Design review of a minibinder against a putative iron uptake regulatory protein

The starting design is an 82-residue minibinder that lays a β-strand and a helix against a putative iron uptake regulatory protein from Intrasporangiaceae. None of these binders has been made or assayed, so all structures and outcomes are computed.

Target sequence: MSDLGTRLRAAGRRLTPQRQQVLDAVERLGHATPEQIVDAVSAQADAPMALSTVYRSLEALQELGLVTHTHVDHRVPSYHLTTHATHIHVVCRECGSVDEAPVEVAQEFVARLDGSLGFQADVTHAAIHGLCRTCRKQS

Starting design: MASRREAEELYEELVRRMVRRLGERFEVRPEKFRRNSNGDLVFKVRMRDPEGESFSIPLYFSPDISREEFREQLDEFLDRFR

Predicted complex (target, then binder):
Amino acid sequence: MSDLGTRLRAAGRRLTPQRQQVLDAVERLGHATPEQIVDAVSAQADAPMALSTVYRSLEALQELGLVTHTHVDHRVPSYHLTTHATHIHVVCRECGSVDEAPVEVAQEFVARLDGSLGFQADVTHAAIHGLCRTCRKQS
Amino acid sequence: MASRREAEELYEELVRRMVRRLGERFEVRPEKFRRNSNGDLVFKVRMRDPEGESFSIPLYFSPDISREEFREQLDEFLDRFR
């Protein structure tokens, strides 16, 4: 992440202030829907950012390869930095919270799929649905 | 799961509702719909503001969504988008 500006300058590009605000929010949140980004940017800004601006910014950032999205439930996509492809997303099906685990957590699972089915699993492009600690206590 | 014909009907309705709700502010055009690997319906709409800036909105719906749920979720999204 520290070399983002260097990579963009090498490609002859730079981020607009709005795109930088969106990128910073994605980085800070780890994983965020466009509405969560709106809320995060608007809470810090003197001028609230419209949802349309967030969508436009995310498309531009995705075209630059700086963010990508995972569909972690049936509602809206969640965006994260492309460099976070080293993590697995876990989603609470009750409250919708998203958390991350390092891909090493699934190392044995991936190896077993390869061994039993010859299937090369890509856990960085999937989400595991379950119940978070909070929702488990209330069940 | 919604059939392809059912999904096409939902997509057409989505575009009509977005044009009705947002058409004074944006030019709204269909772009693409598909199913992703999880079976979810992915409806993409191309938006263009009066300044000429263009962007895509991807919306995801459960493959077994009822029309009532679909309309409710779409209306909630459009209320936030204004």
């Amino acid at each position: 992440m520290s070399d983002l500006g260097t990579r963009l300058r090498a490609a002859g590009r730079r981020l607009t202030p709005q795109r930088q605000q969106v990128l910073d929010a994605v980085e800070r949140l780890g994983h965020a829907t466009p509405e969560q980004i709106v809320d995060a940017v608007s809470a810090q800004a003197d001028a609230p950012m419209a949802l349309s601006t967030v969508y436009r910014s995310l498309e531009a950032l995705q075209e630059l390869g700086l963010v990508t999205h995972t569909h972690v439930d049936h509602r809206v996509p969640s965006y994260h930095l492309t460099t976070h492809a080293t993590h697995i997303h876990v989603v609470c099906r009750e409250c919708g919270s998203v958390d991350e685990a390092p891909v090493e957590v699934a190392q044995e699972f991936v190896a077993r799929l390869d061994g039993s089915l010859g299937f090369q699993a890509d856990v960085t492009h999937a989400a595991i649905h379950g119940l978070c600690r909070t929702c488990r206590k209330q069940s | 799961m919604a059939s392809r014909r059912e999904a096409e009907e939902l997509y057409e309705e989505l575009v009509r509702r977005m044009v009705r709700r947002l058409g004074e502010r944006f030019e709204v055009r269909p772009e693409k719909f598909r199913r992703n690997s999880n079976g979810d319906l992915v409806f993409k709409v191309r938006m263009r503001d009066p300044e000429g800036e263009s962007f895509s909105i991807p919306l995801y719906f459960s493959p077994d969504i009822s029309r009532e749920e679909f309309r409710e979720q779409l209306d909630e999204f459009l209320d936030r988008f204004r």

The binder's F55, I57, F77 and F81 gather around Y55 on a target helix, while its R46 and D49 form salt bridges with target E59 and R56. Farther along the third strand, binder P58 and Y60 meet the target loop running from H71 to P77. Binder R80 pairs with target E35 and D39. Substitution positions refer to the binder, and the starting design is the first lead.

1. The first design changes R to E at position 46, Q to N at position 73 and F to L at position 81. Predicted binding is reduced, and the lead stays. The complex cannot be modelled reliably, so any explanation is inferred from the old contacts. An acid at 46 would face its former partner, target E59, and leucine offers less surface than F81 to target L51, S52 and Y55. Q73 only grazed target H74.

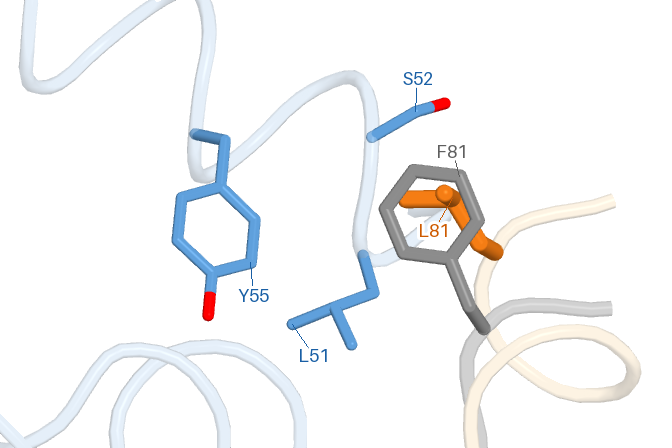
F to L at position 81 beside target L51, S52 and Y55, with the old side chain gray, the new one orange and target residues blue. Each close-up shows one of several predicted models, with close polar atoms joined by dashes; the discussion ignores those that don't recur across predictions.

2. With Y to Q at position 60 and R to K at position 80, predicted binding is essentially unchanged, and neither is kept. Q60 gives up tyrosine's hydrogen bond to target H69 and packing on P77, but makes a backbone hydrogen bond with target R75. K80 holds the salt bridge to target E35 and loses D39. Gains and losses may cancel.

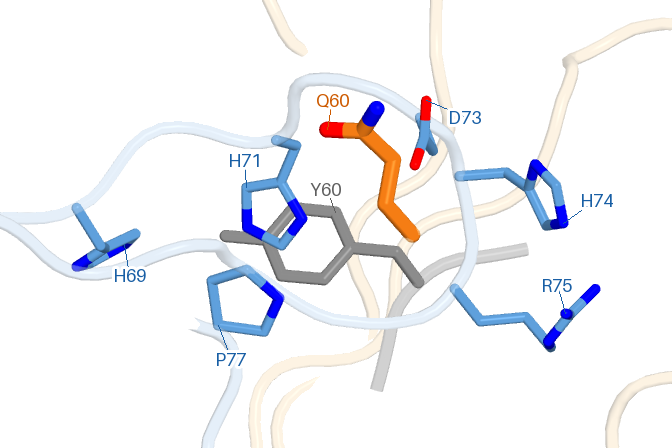
Y to Q at position 60, near target H69, H71, R75 and P77.

3. Changing P to E at position 58 and S to R at position 62 improves predicted binding, and this becomes the current lead. E58 packs on target P77 as proline did, while R62 loses serine's contact with target H74. Binder N36 now hydrogen-bonds to target H71 in place of D40, and binder Y60 reaches target V76. Removing a proline may let the strand settle against the loop, though neither substitution is tried alone.

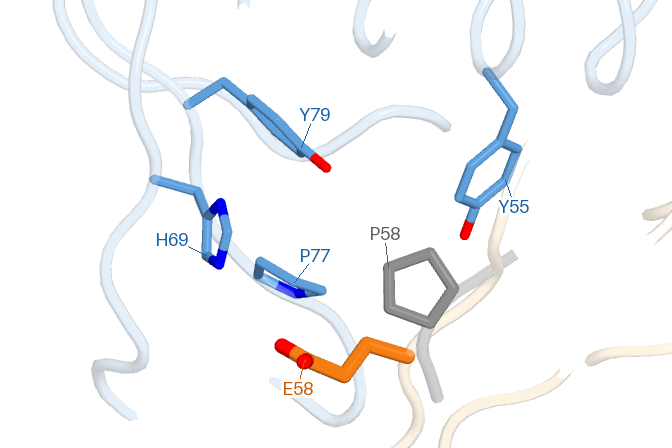
P to E at position 58, near target H69 and P77.

4. This design, with N to L at position 36 and Y to I at position 60, is expected to be a stronger binder and takes over as lead. On the first strand, L36 replaces a hydrogen bond to target H71 with packing. I60 keeps the tyrosine's contacts with target H71, R75, V76 and P77, including the backbone bond to R75, and adds H74. Binder E58 gains a hydrogen bond to target H71. Isoleucine favors strands and plausibly fits this loop well, but the credit is shared.

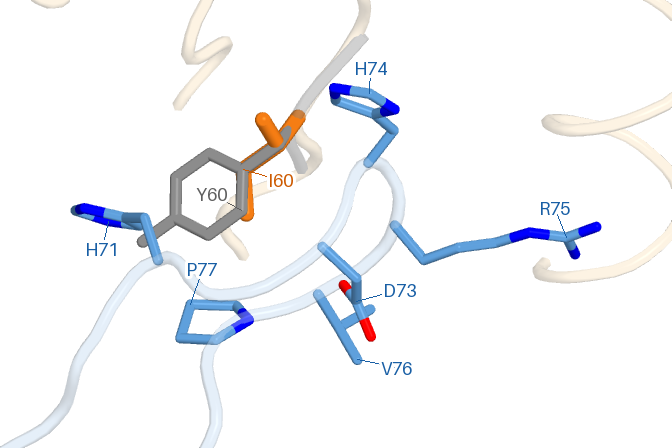
Y to I at position 60 against target H71 and H74 to P77, with the old binder laid onto the new pose.

5. Next come A to L at position 2 and R to W at position 34. Predicted binding is improved, and both enter the lead. Position 2 has no lasting target contact either way. Where arginine only brushed the target, W34 packs on target S97 and hydrogen-bonds to the backbone of V98, and binder S37 gains a backbone hydrogen bond to target D99. The indole, both broad and a hydrogen-bond donor, probably helps extend the interface.

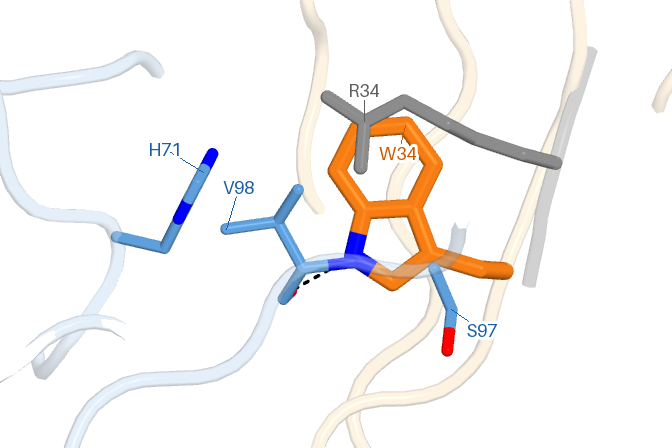
R to W at position 34, beside target H71, S97 and V98.

6. Substituting S to K at position 37 and R to L at position 82 leaves predicted binding about the same, so the lead stands. K37 rests against target D99 without serine's hydrogen bonds, and no salt bridge forms despite the opposite charges. The terminal residue 82 holds no stable target contact in either form.

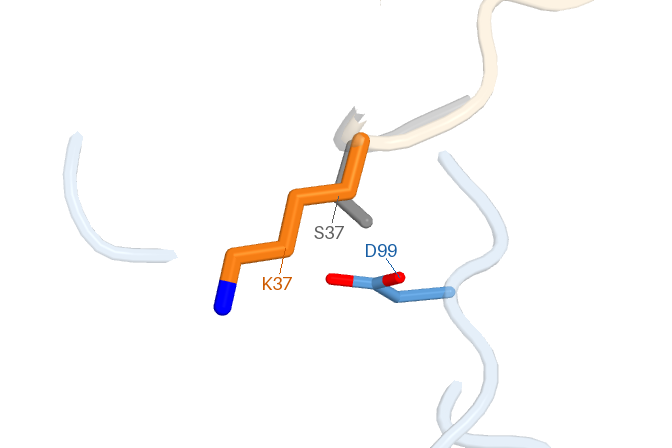
S to K at position 37, beside target D99.

7. F to N at position 26 and I to L at position 60 give what is expected to be a weaker binder, which is set aside. N26 loses the phenylalanine's packing on target S52. L60 keeps the backbone bond to target R75 but touches P77 instead of H74. Leucine branches farther from the backbone than isoleucine and may fit differently, though either substitution could be responsible.

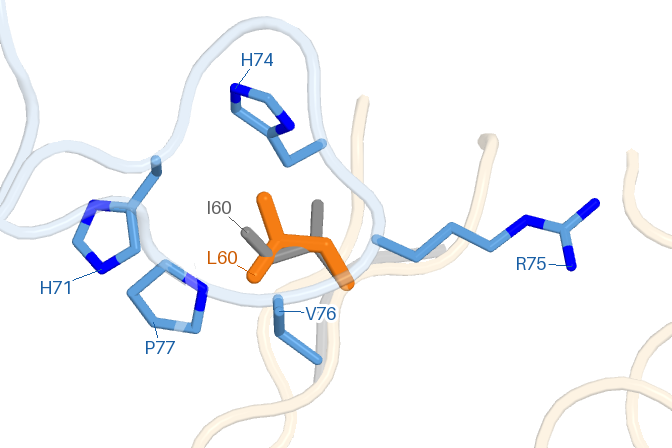
I to L at position 60, against target H71 and H74 to P77.

8. For L to F at position 59 and R to H at position 80, predicted binding is unchanged, as is the lead. Residue 59 only skims target R75 before and after. The shorter H80 loses the salt bridges to target E35 and D39, while binder R82 gains backbone hydrogen bonding to target S52. Either the bridges contribute little or the new bonding compensates.

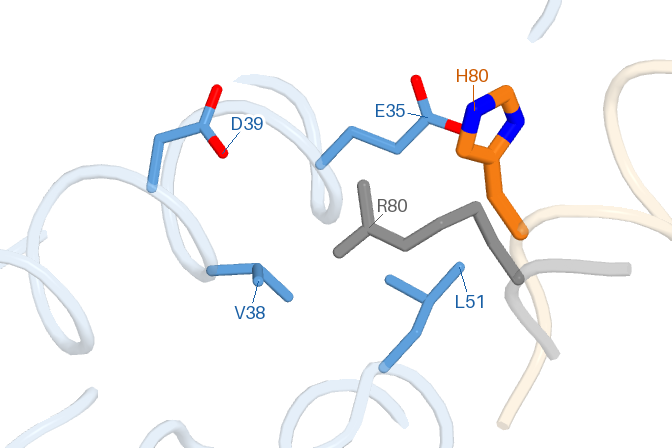
R to H at position 80, near target E35, D39 and L51.

9. The design with Y to F at position 11 and D to N at position 64 shows no clear shift in predicted binding and is not adopted. These conservative substitutions, in the first helix and a loop, lie away from the interface, consistent with that result.

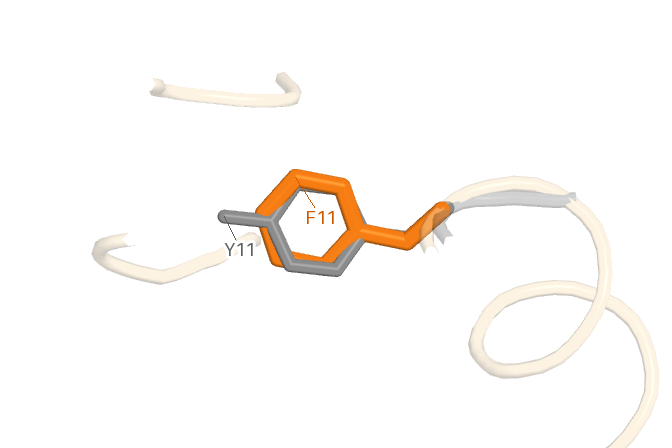
Y to F at position 11, with the old binder laid onto the new pose and no target residue close enough to draw.

10. F to S at position 26 joins S to W at position 56. Predicted binding holds level, and the current lead remains. S26 lets go of target S52, but binder F55 and D49 take up contact with it. W56 packs on target E59 and makes a backbone hydrogen bond to it. Losing the ring at 26 is tolerable here, which tentatively points to position 60 as the cause in design 7.

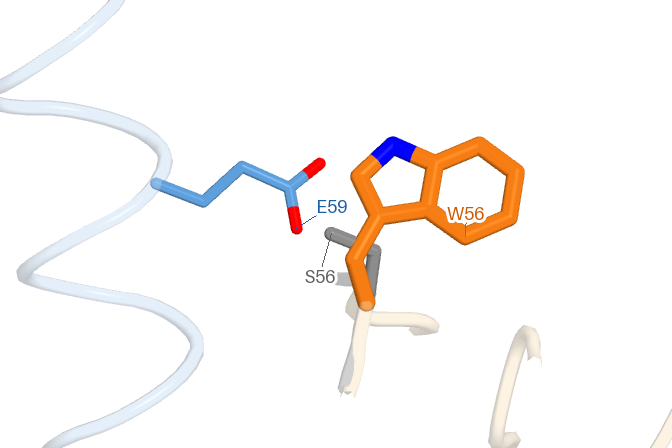
S to W at position 56, beside target E59.

11. With F to W at position 26 and I to V at position 60, predicted binding is sharply reduced, and both are discarded. W26 still packs on target S52. V60, a carbon short of isoleucine, keeps the backbone bond to target R75 but loses H71 and V76, and binder S37 loses its hydrogen bonds to target D99. An underfilled contact at the loop is a likely cause, although the bulkier tryptophan may contribute.

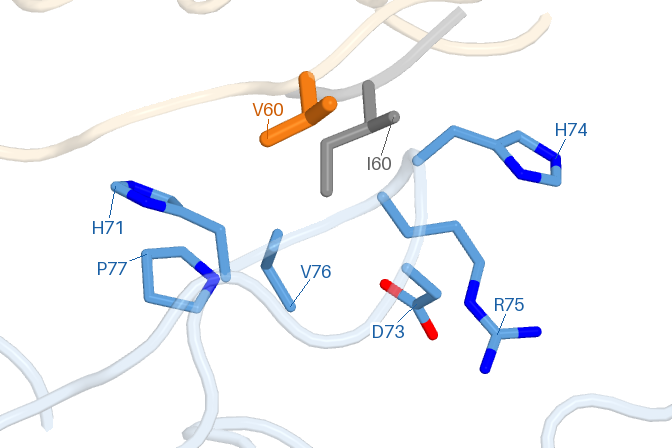
I to V at position 60, near target H71, H74, R75 and V76.

12. Changing L to Y at position 36 and F to L at position 55 reduces predicted binding, so the lead is retained. Y36 gains a hydrogen bond to target H71 and packs on V98 instead of D99. L55 keeps target Y55 and R56 but no longer reaches E59, and binder F26 comes away from target S52. A flat ring may cover this helix better than leucine, though the effect of Y36 cannot be separated.

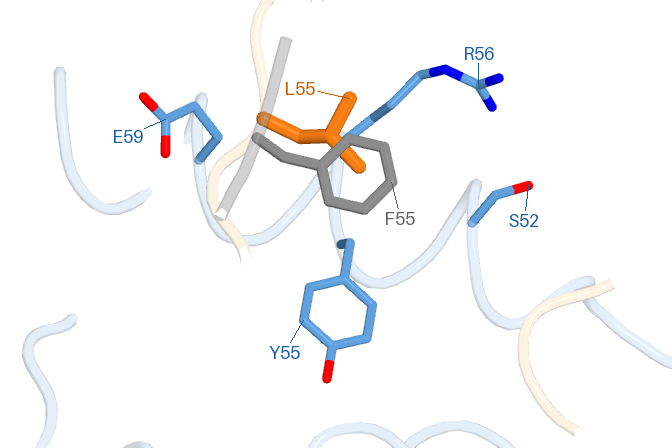
F to L at position 55, facing target S52, Y55, R56 and E59.

13. K to H at position 32 and Q to D at position 73 leave predicted binding unchanged and are not carried forward. In the second helix, D73 adds a salt bridge with target R75. However, H32 loses lysine's hydrogen bond to the backbone of target G96, and binder I60 slips off target H74. These losses may offset the new charge pair.

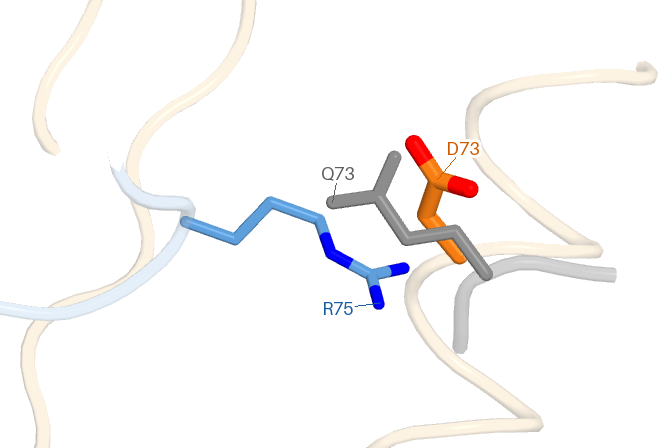
Q to D at position 73, beside target R75.

14. Here the substitutions are F to L at position 77 and R to L at position 80. Predicted binding is comparable to that of the lead, which stays. L77 makes only faint contact with target Y55 and V76, where the ring had packed. L80 exchanges salt bridges for packing on target E35 and L51, again suggesting that a positive charge is optional here.

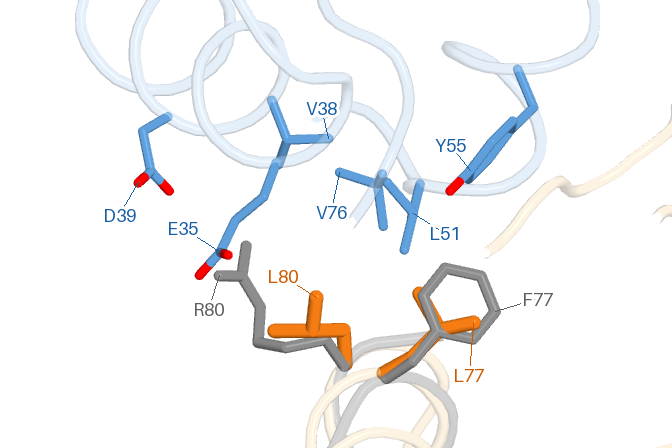
R to L at position 80 and F to L at position 77, near target E35, L51, Y55 and V76.

15. Pairing R to A at position 25 with F to L at position 77 also leaves predicted binding unchanged, and neither is kept. A25 loses only a glancing contact with target S52, and L77 again scarcely reaches target Y55. With R80 intact this time, the result suggests that the ring at 77 is dispensable.

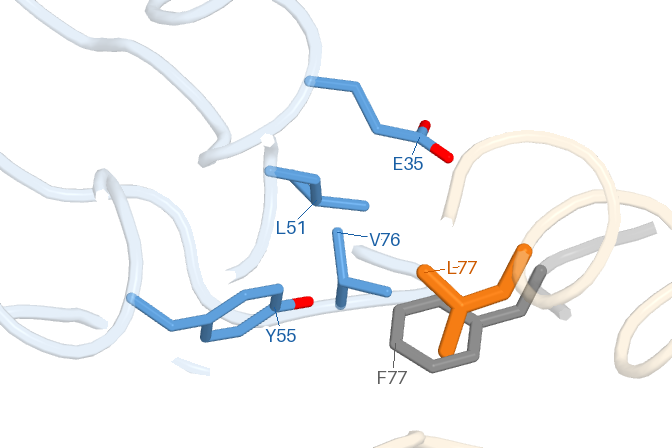
F to L at position 77, near target Y55 and V76.

16. A design with W to R at position 34, E to F at position 58 and I to Y at position 60 is expected to be a weaker binder and is dropped. R34 loses the contacts with target S97 and V98. F58 adds packing on target H69 but cannot hydrogen-bond to H71 as glutamate did, and Y60 loses target H74. The reversions agree with designs 4 and 5, without showing which substitution costs most.

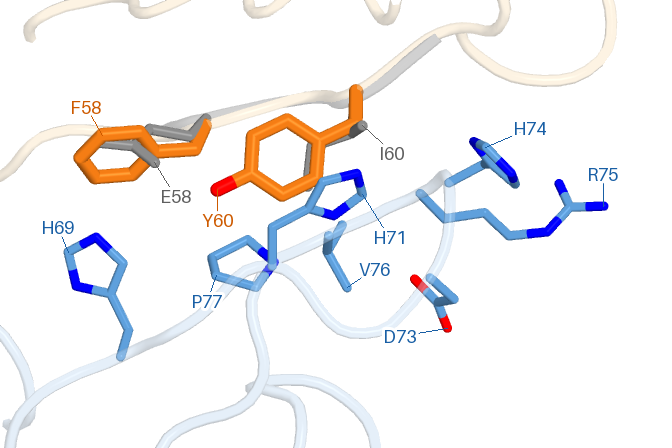
I to Y at position 60 and E to F at position 58, near target H69, H71, H74 and P77.

17. E to R at position 27, I to A at position 57 and R to G at position 80 improve predicted binding, making this the lead. Position 27 has no persistent target contact either way. A57 still packs on target Y55, while G80 gives up the salt bridges to target E35 and D39. Binder F55 trades target E59 for S52, and binder F77 leaves target Y55. Smaller side chains might ease crowding, but the contacts do not explain the gain.

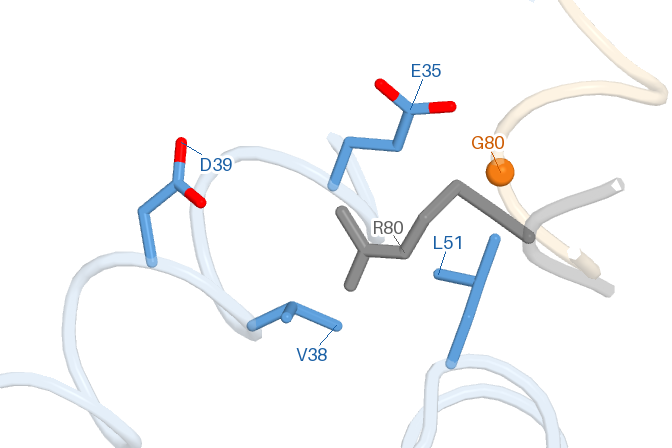
R to G at position 80, near target E35, D39 and L51.

Design 17 is the best overall and carries the substitutions of designs 3, 4, 5 and 17. Its interface is modelled with confidence, and it is expected to be a much stronger binder than the start.

Final design: MLSRREAEELYEELVRRMVRRLGERFRVRPEKFWRLSNGDLVFKVRMRDPEGESFSAELIFRPDISREEFREQLDEFLDGFR

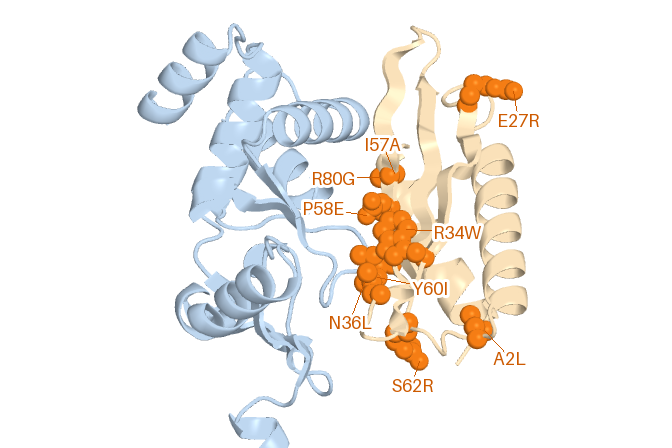
The final complex, with the target pale blue, the binder pale orange and side chains that differ from the start as orange spheres.

The predictions favor a binder whose third strand spans the target's Y55 helix and its H71 to P77 loop. At the loop, they favor isoleucine at binder position 60, with a backbone bond to target R75, and glutamate at 58 and leucine at 36 to hydrogen-bond to and pack on target H71. Binder Q73 and E76 also meet target R75. At the helix, the best design keeps phenylalanines at 55 and 81, has a small side chain at 57, and sets R46 and D49 opposite target E59 and R56. Tryptophan at 34 accompanies a predicted gain, though its contacts are not prominent in the final model. The ring at 77 and the charge at 80 appear optional.

The predictions argue against valine, leucine or tyrosine in place of I60, leucine at 55 or 81, and an acid at 46 facing target E59. Each was tried only alongside other substitutions, so these cautions remain inferences.